Mutations in a nanobody directed at a VOC family protein

The target is a VOC family protein from Hyphomicrobiales: MLDHIGIHTHQLPLMKDFYETALAPLGYEKIFEHEDGAGFGQDGEISLWLVSTGHNGRGVNIALQSEDRLGVVRFYNAAMESGAKSNGGPSLRPQFHPDFFAAFVIDPDGNNLSAICRSPEWVEG

The starting nanobody, numbered sequentially along the chain: QVQLQESGGGLVQAGGSLRLSCATSTHLSRISFVAWFRQAPGKEREFVAVLNLVGGGTDYANSVKNRFTISRDNAKNTVYLQMNSLKPEDTAVYYCAAELSRYYSRRGKYKLNWGQGTQVTVSS

A model of the two together, with the target as the first chain:
């Protein structure tokens, strides 16, 4: 099991705001905040770090799971409203799996970020 | 909150067509997406179609692909579901669902809003 991902950035304030907004539909929240970084995760467990030091991680490709297809749509729309570039809108991609529903964006640093749902579930009331 | 009102349902023979309307209480520019769901008696509610108002992308359930088309009329604040080549298994109450864009949502909370539904009955 992956423990966490660290993303290095030279534009930390912009990246903090972007990731907080884009990951919220996927159940992530900002758990840790500091001038040199931020930590995001679910249930109090950080799984994604933004840090201002070290090598820039340009060319990183990150895919996050969504519990339902609505979360994929919400992720994409939130990311686009926060200044992401589209790299593929929410759609079914059956070439990978019959129920593979995903959206792809490019974050402010040029990294690929995506949300994937592998079930036909749209929404749970 | 956004209020939604479906219309355009009715009784139609197999092979026929209907156009459903989902009128929204606000401008479509303030809405993130509009989706159609349907529910037959004794069955779970199932997805039919979605129009993402961010970028205009659409997607459809496999059972309705190439027969149903979702579209919009911004001047009328209305999203449509054009249903062609209808089959008896399309018989259901059809619901539209939508939520405000995060930009226009109070405190950024996501809330899916549902219409009251419109009955579609397809006879053999």
């Amino acid at each position: 099991m992956l423990d966490h991902i660290g993303i290095h950035t030279h534009q930390l304030p912009l990246m903090k705001d972007f990731y907080e907004t884009a990951l919220a539909p996927l159940g992530y929240e900002k758990i840790f905040e500091h001038e040199d970084g931020a930590g995001f995760g679910q249930d109090g467990e950080i799984s994604l770090w933004l840090v201002s030091t070290g090598h820039n991680g340009r060319g990183v490709n990150i895919a996050l799971q969504s519990e339902d297809r609505l979360g994929v749509v919400r992720f994409y729309n939130a990311a686009m409203e926060s200044g992401a570039k589209s790299n593929g809108g929410p759609s079914l991609r059956p070439q990978f799996h019959p129920d593979f529903f995903a959206a792809f964006v490019i974050d402010p640093d040029g990294n690929n970020l995506s949300a994937i749902c592998r079930s036909p579930e749209w929404v749970e009331g | 909150q956004v209020q939604l009102q479906e219309s355009g349902g009715g009784l139609v023979q197999a092979g026929g067509s209907l156009r459903l309307s989902c009128a929204t209480s606000t401008h479509l520019s303030r809405i993130s997406f509009v989706a159609w769901f349907r529910q037959a008696p004794g069955k779970e509610r199932e997805f039919v179609a979605v129009l993402n108002l961010v970028g205009g992308g659409t997607d459809y359930a496999n059972s309705v692909k190439n027969r149903f088309t979702i579209s919009r009329d911004n001047a009328k604040n209305t999203v449509y579901l054009q249903m062609n080549s209808l089959k008896p298994e399309d018989t259901a109450v059809y619901y539209c669902a939508a939520e405000l864009s995060r930009y226009y949502s109070r405190r950024g909370k996501y809330k899916l809003n549902w219409g009251q539904g419109t009955q579609v009955t397809v006879s053999s």

All structures and effects described here come from computation, and none has been measured experimentally.

The mutant L112D, in CDR3, has a much lower predicted affinity than its parent, the starting nanobody. L112 lies at the edge of contact with target L70, R74 and V123, and with aspartate no reliable complex is modelled. A carboxylate may be costly beside the two aliphatic residues, despite the nearby arginine.

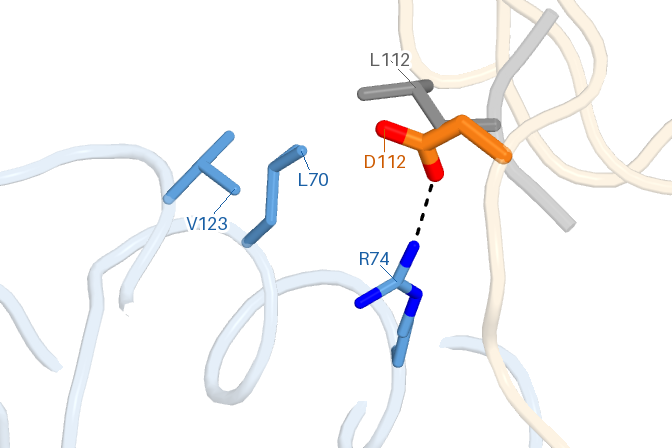
L112D with target L70, R74 and V123; in the close-ups the old side chain is gray, the new one orange and the target's residues blue. The close-ups each come from a single predicted structure, whose polar contacts are dashed; the text goes by what most predictions agree on, which may be fewer bonds.

V50I+V54D+Y103L scores far below the parent. In CDR2, V50 rests on target W122 and V54 on target N77 and M80, while Y103 in CDR3 only grazes target E81. The mutant cannot be placed with confidence. A charge against methionine is a plausible liability, but the three effects are not separated.

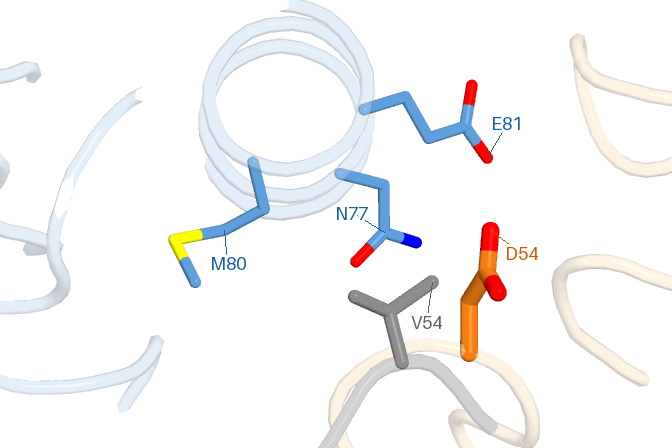
V54D with target N77, M80 and E81.

With N52G, in CDR2, predicted affinity is sharply lower. N52 hydrogen-bonds to target N77, and glycine yields no dependable binding mode. Loss of the amide, perhaps together with a looser loop, is the likely cause.

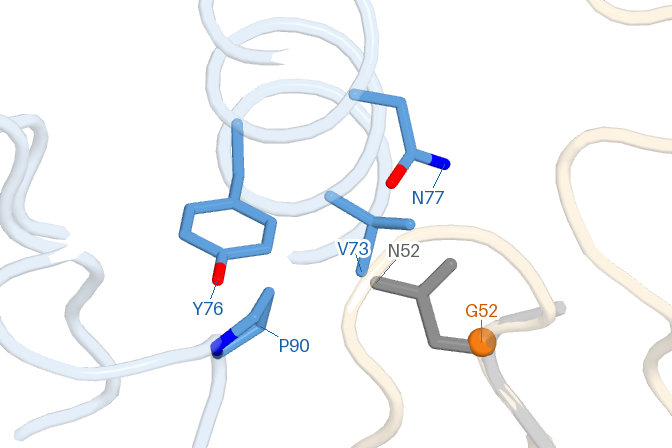
N52G with target V73, Y76, N77 and P90.

K111E, in CDR3, scores level with the parent and is not kept. Either side chain only brushes target R74, so reversing the charge appears to matter little. Framework residue F37 loses its contact with target V123 without evident cost.

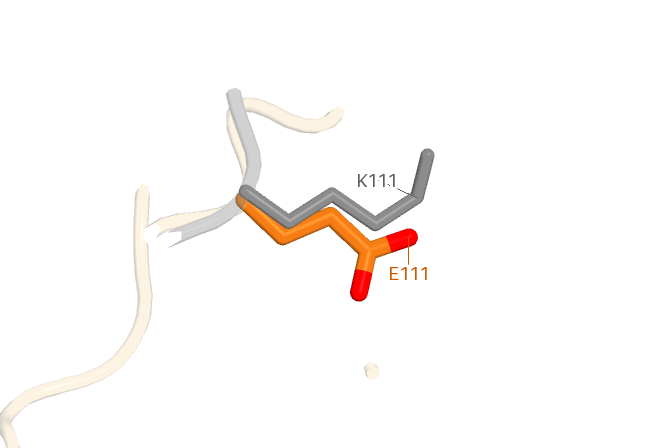
K111E, with no target residue near enough to be drawn.

For Y110I, also in CDR3, predicted affinity is far lower. The tyrosine lies against target P25 and R74, and its replacement leaves the complex poorly defined. A flat ring suits both a proline and the long arginine side chain, and a shorter, branched residue probably cannot span them.

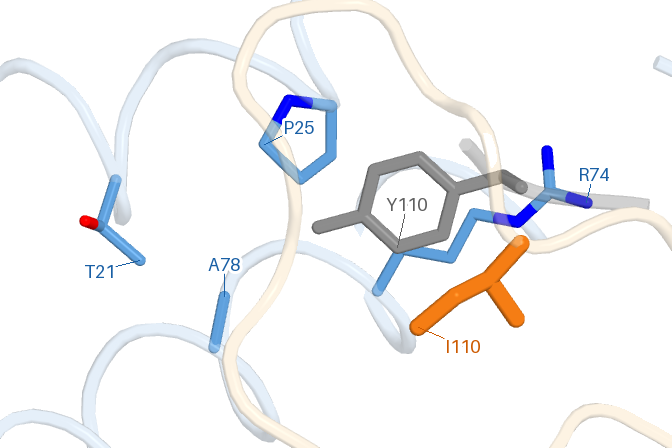
Y110I with target T21, P25, R74 and A78.

F33Y+V50T+Y110N falls well below the parent, with no trustworthy model of the complex. F33 in CDR1 ordinarily covers target L70 and V73, V50 meets target W122, and Y110 meets target P25 and R74. Each mutation makes a packing residue more polar, although none can be blamed individually.

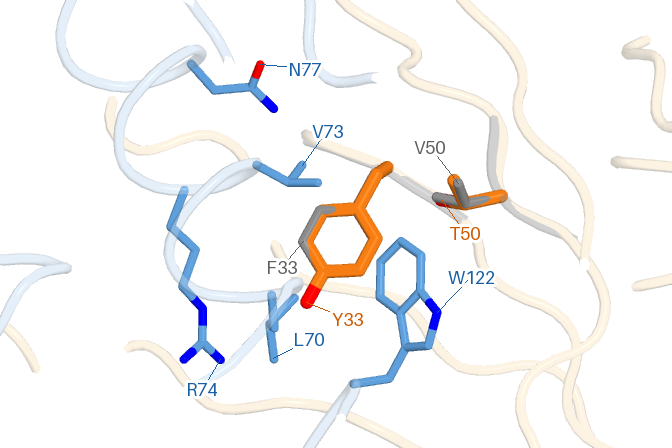
F33Y+V50T, with the mutant laid onto the parent's pose, beside target L70, V73, R74, N77 and W122.

L112H gives a much lower predicted affinity. Leucine's light contacts with target L70, R74 and V123 give way to an uncertain binding mode. As with aspartate, a polar group seems ill suited to this partly greasy site.

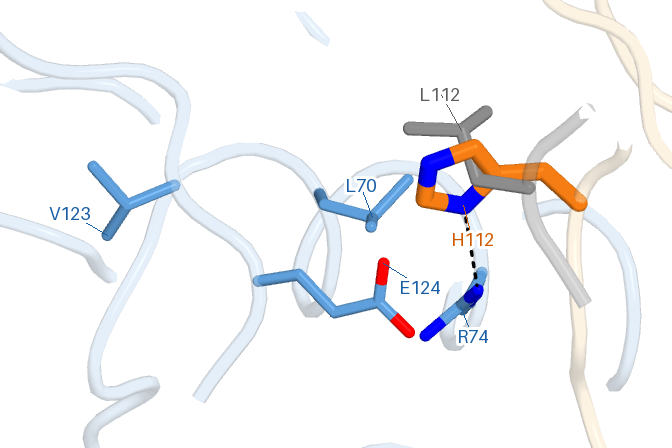
L112H with target L70, R74, V123 and E124.

L112F scores below the parent, though by less than the polar replacements. The phenyl ring packs against target V123, which leucine hardly reaches. This firmer contact does not explain the decline, but hydrophobicity alone is apparently insufficient here.

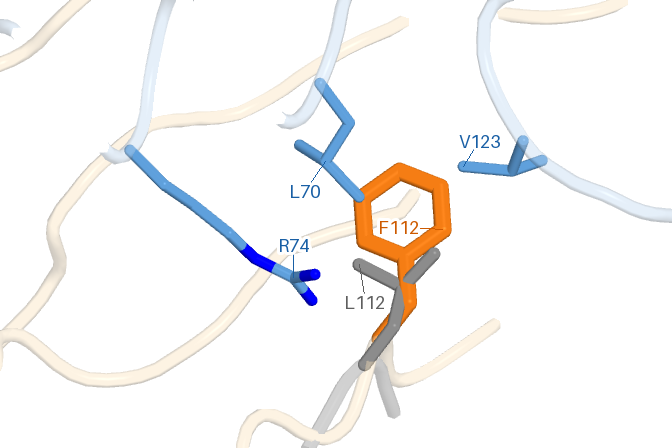
L112F with target L70, R74 and V123.

Predicted affinity is higher for Y103H, which becomes the parent. Histidine, like tyrosine, makes only marginal contact with target E81. Elsewhere, binder D59 comes to rest on target W122 and binder R102 leaves target T21. The benefit may therefore be indirect, since the contacts at position 103 do not account for it.

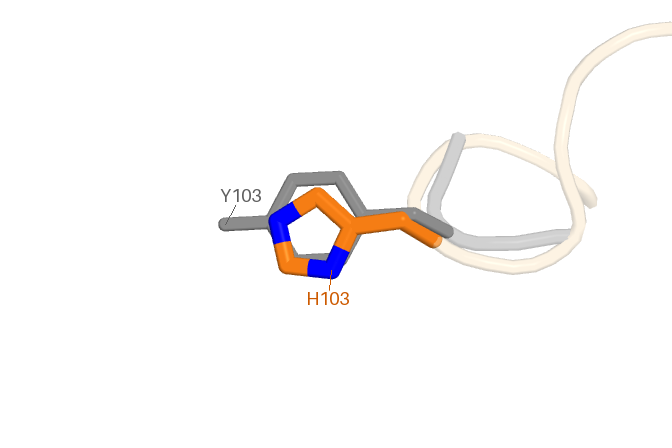
Y103H, with no target residue near enough to be drawn.

S32K, in CDR1, scores far below the new parent. Serine hydrogen-bonds to target N77 through both its backbone and its hydroxyl, whereas the lysine mutant has no convincing placement. A long, charged side chain probably disrupts this close pairing.

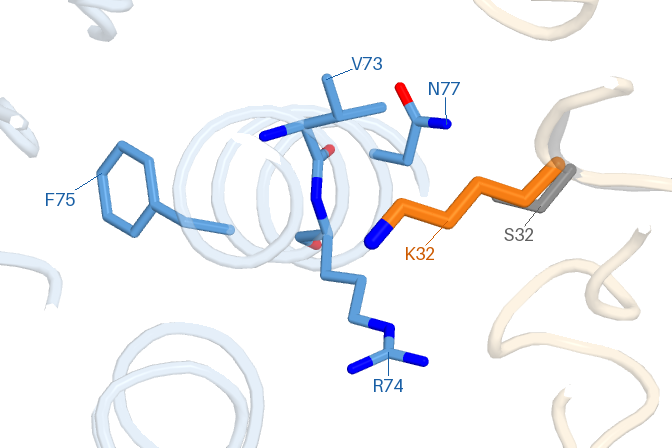
S32K, with the mutant laid onto the parent's pose, beside target V73, R74, F75 and N77.

V50I on its own scores above the parent and is carried forward with Y103H. Isoleucine keeps valine's contact with target W122 and also reaches target V73, so the extra carbon seems to fill a small hydrophobic gap. This suggests that the earlier V50I+V54D+Y103L mutant suffered from its other mutations, although its parent differed.

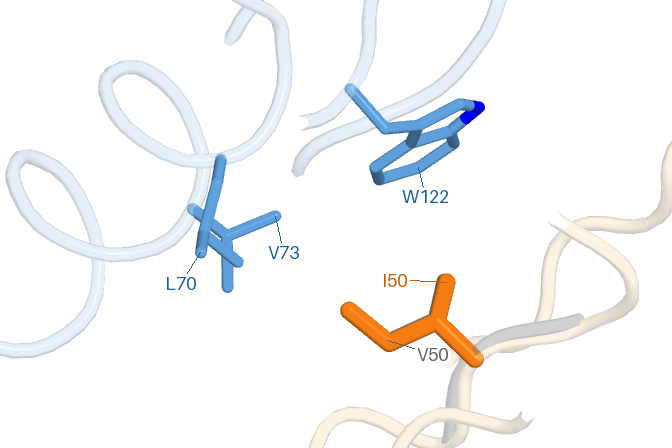
V50I with target L70, V73 and W122.

R107F, in CDR3, leaves predicted affinity essentially unchanged and is not retained. Arginine forms a salt bridge with target E20, while phenylalanine makes no consistent contact. The bridge thus seems to contribute little, as is common for ion pairs exposed to water.

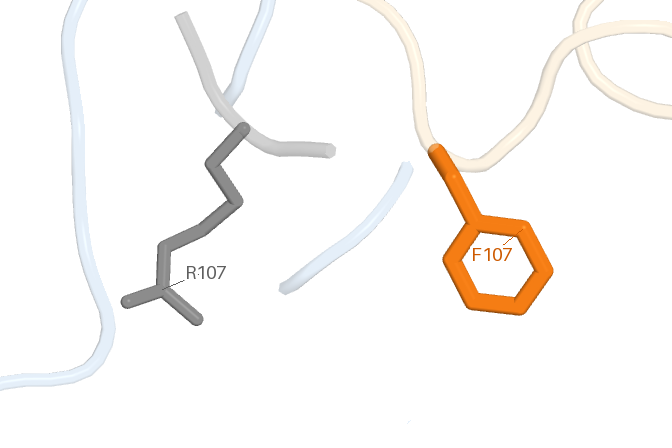
R107F, with the parent laid onto the mutant's pose and no target residue near enough to be drawn.

For I50F+N52M+K111L, predicted affinity is far lower and no binding mode is well supported. The mutations put a bulky ring where I50 meets target V73 and W122, remove the amide that bonds to target N77, and replace a lysine that skims target R74. The result agrees with N52G, but crowding at position 50 could also contribute.

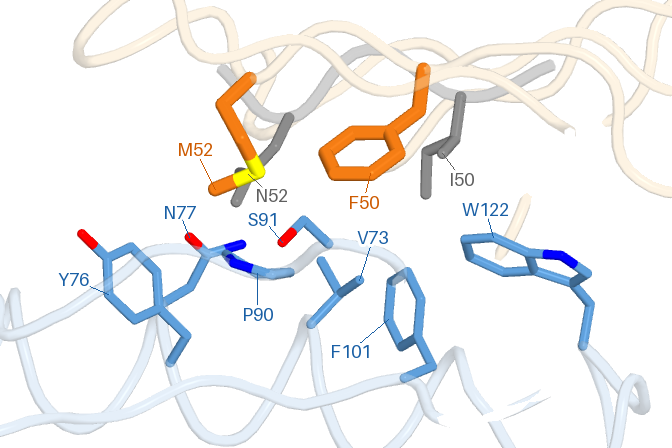
N52M and I50F with target V73, Y76, N77, P90, S91, F101 and W122.

D59T+S101H+R106G scores above the parent and replaces it. In CDR2, D59 lies against target F101 and W122; threonine keeps both contacts and adds target L92. In CDR3, binder position 101 remains at the fringe of target E81, and position 106 has no lasting contact before or after. An uncharged, methyl-bearing residue plausibly suits the hydrophobic patch better, but the gain belongs to the three mutations jointly.

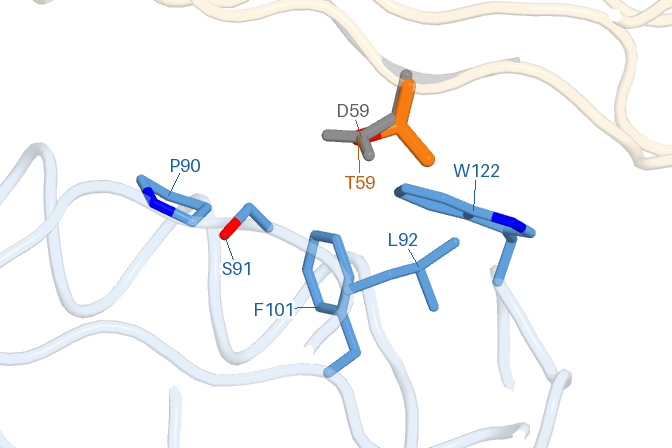
D59T with target P90, S91, L92, F101 and W122.

I50M lowers predicted affinity relative to this parent. Methionine retains target W122 but loses target V73, and binder T59 also parts from target L92 and F101. The compact, branched isoleucine seems to fit this space better than a longer, flexible chain.

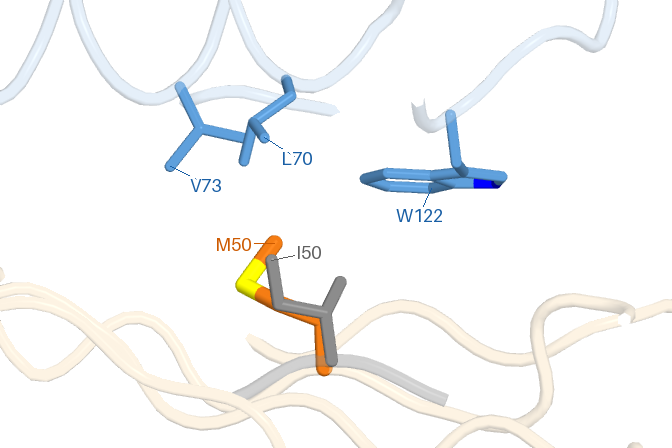
I50M with target L70, V73 and W122.

The mutant L112A scores below the parent. Leucine now packs against target L70, whereas alanine merely skirts target R74. Taken with the other replacements, this points to a preference for a medium-sized aliphatic side chain.

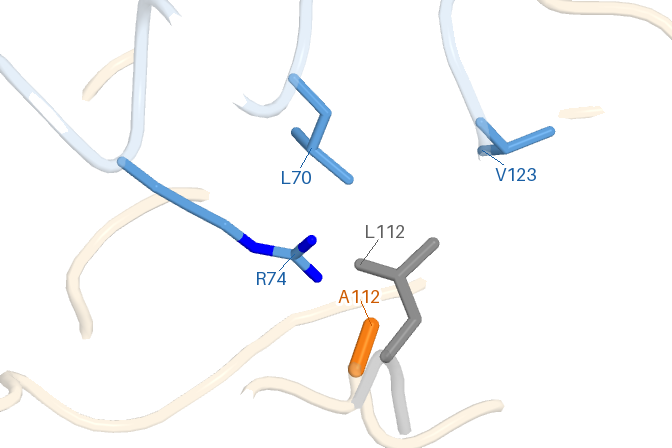
L112A with target L70, R74 and V123.

With S32A+V54S+T59D, predicted affinity is much lower. A32 loses both hydrogen bonds to target N77. S54 keeps target N77 but gives up valine's contacts with target Y76 and M80, and D59 holds only target W122, losing L92 and F101. Binder F33 also withdraws from target V73. The interface thins in several places at once, so no single cause can be assigned.

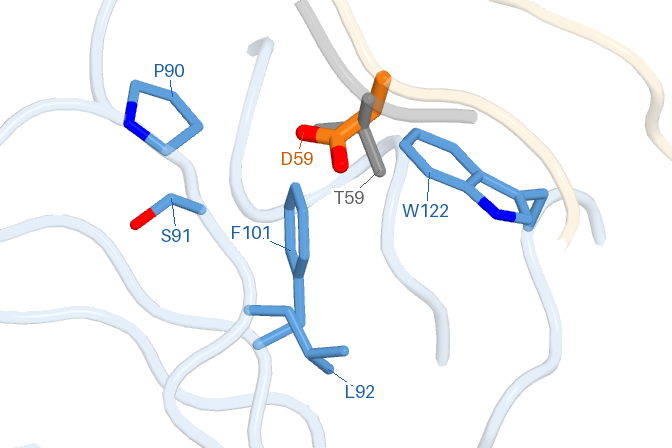
T59D with target P90, S91, L92, F101 and W122.

The best design is therefore V50I+D59T+S101H+Y103H+R106G. Its predicted affinity is far higher than that of the starting nanobody, and its interface is modelled with moderate confidence.

Its sequence is: QVQLQESGGGLVQAGGSLRLSCATSTHLSRISFVAWFRQAPGKEREFVAILNLVGGGTTYANSVKNRFTISRDNAKNTVYLQMNSLKPEDTAVYYCAAELHRHYSGRGKYKLNWGQGTQVTVSS

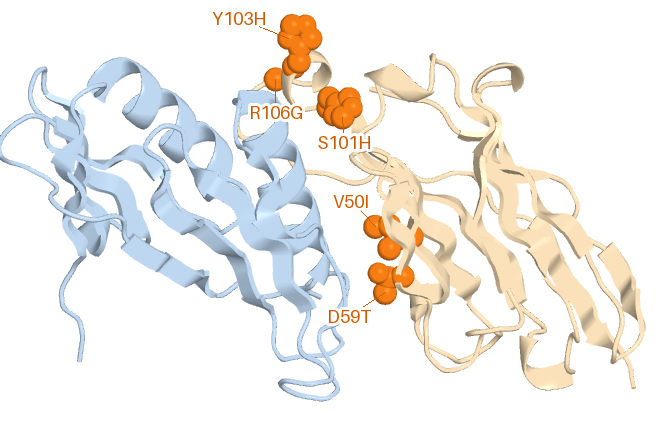
The final complex, with the target pale blue, the binder pale orange and the side chains that differ from the start as orange spheres.

The predictions favor a binder that covers the target's helical face from L70 to E81 and the adjoining loop residue W122 with closely fitted, mostly hydrophobic side chains. Binder F37, F47, I50 and T59 surround target W122. Isoleucine, which also reaches target V73, is preferred at position 50 to valine or methionine. Threonine at 59 extends the packing to target L92 and F101, though it was never tested alone. Binder F33 and L112 cover target L70, binder V54 lies on target Y76, N77 and M80, and the ring of binder Y110 spans target P25 and R74.

The polar contacts center on target N77, which favors small hydrogen-bonding partners, S32 and N52. Binder E99 forms a salt bridge with target R74, and binder R102 and H103 make backbone hydrogen bonds to target E81, with histidine preferred to tyrosine at 103. Binder positions 107 and 111 tolerate the changes tried. The predictions argue against removing the partners of target N77, replacing the ring at 110, or putting a polar, aromatic or very small residue at 112.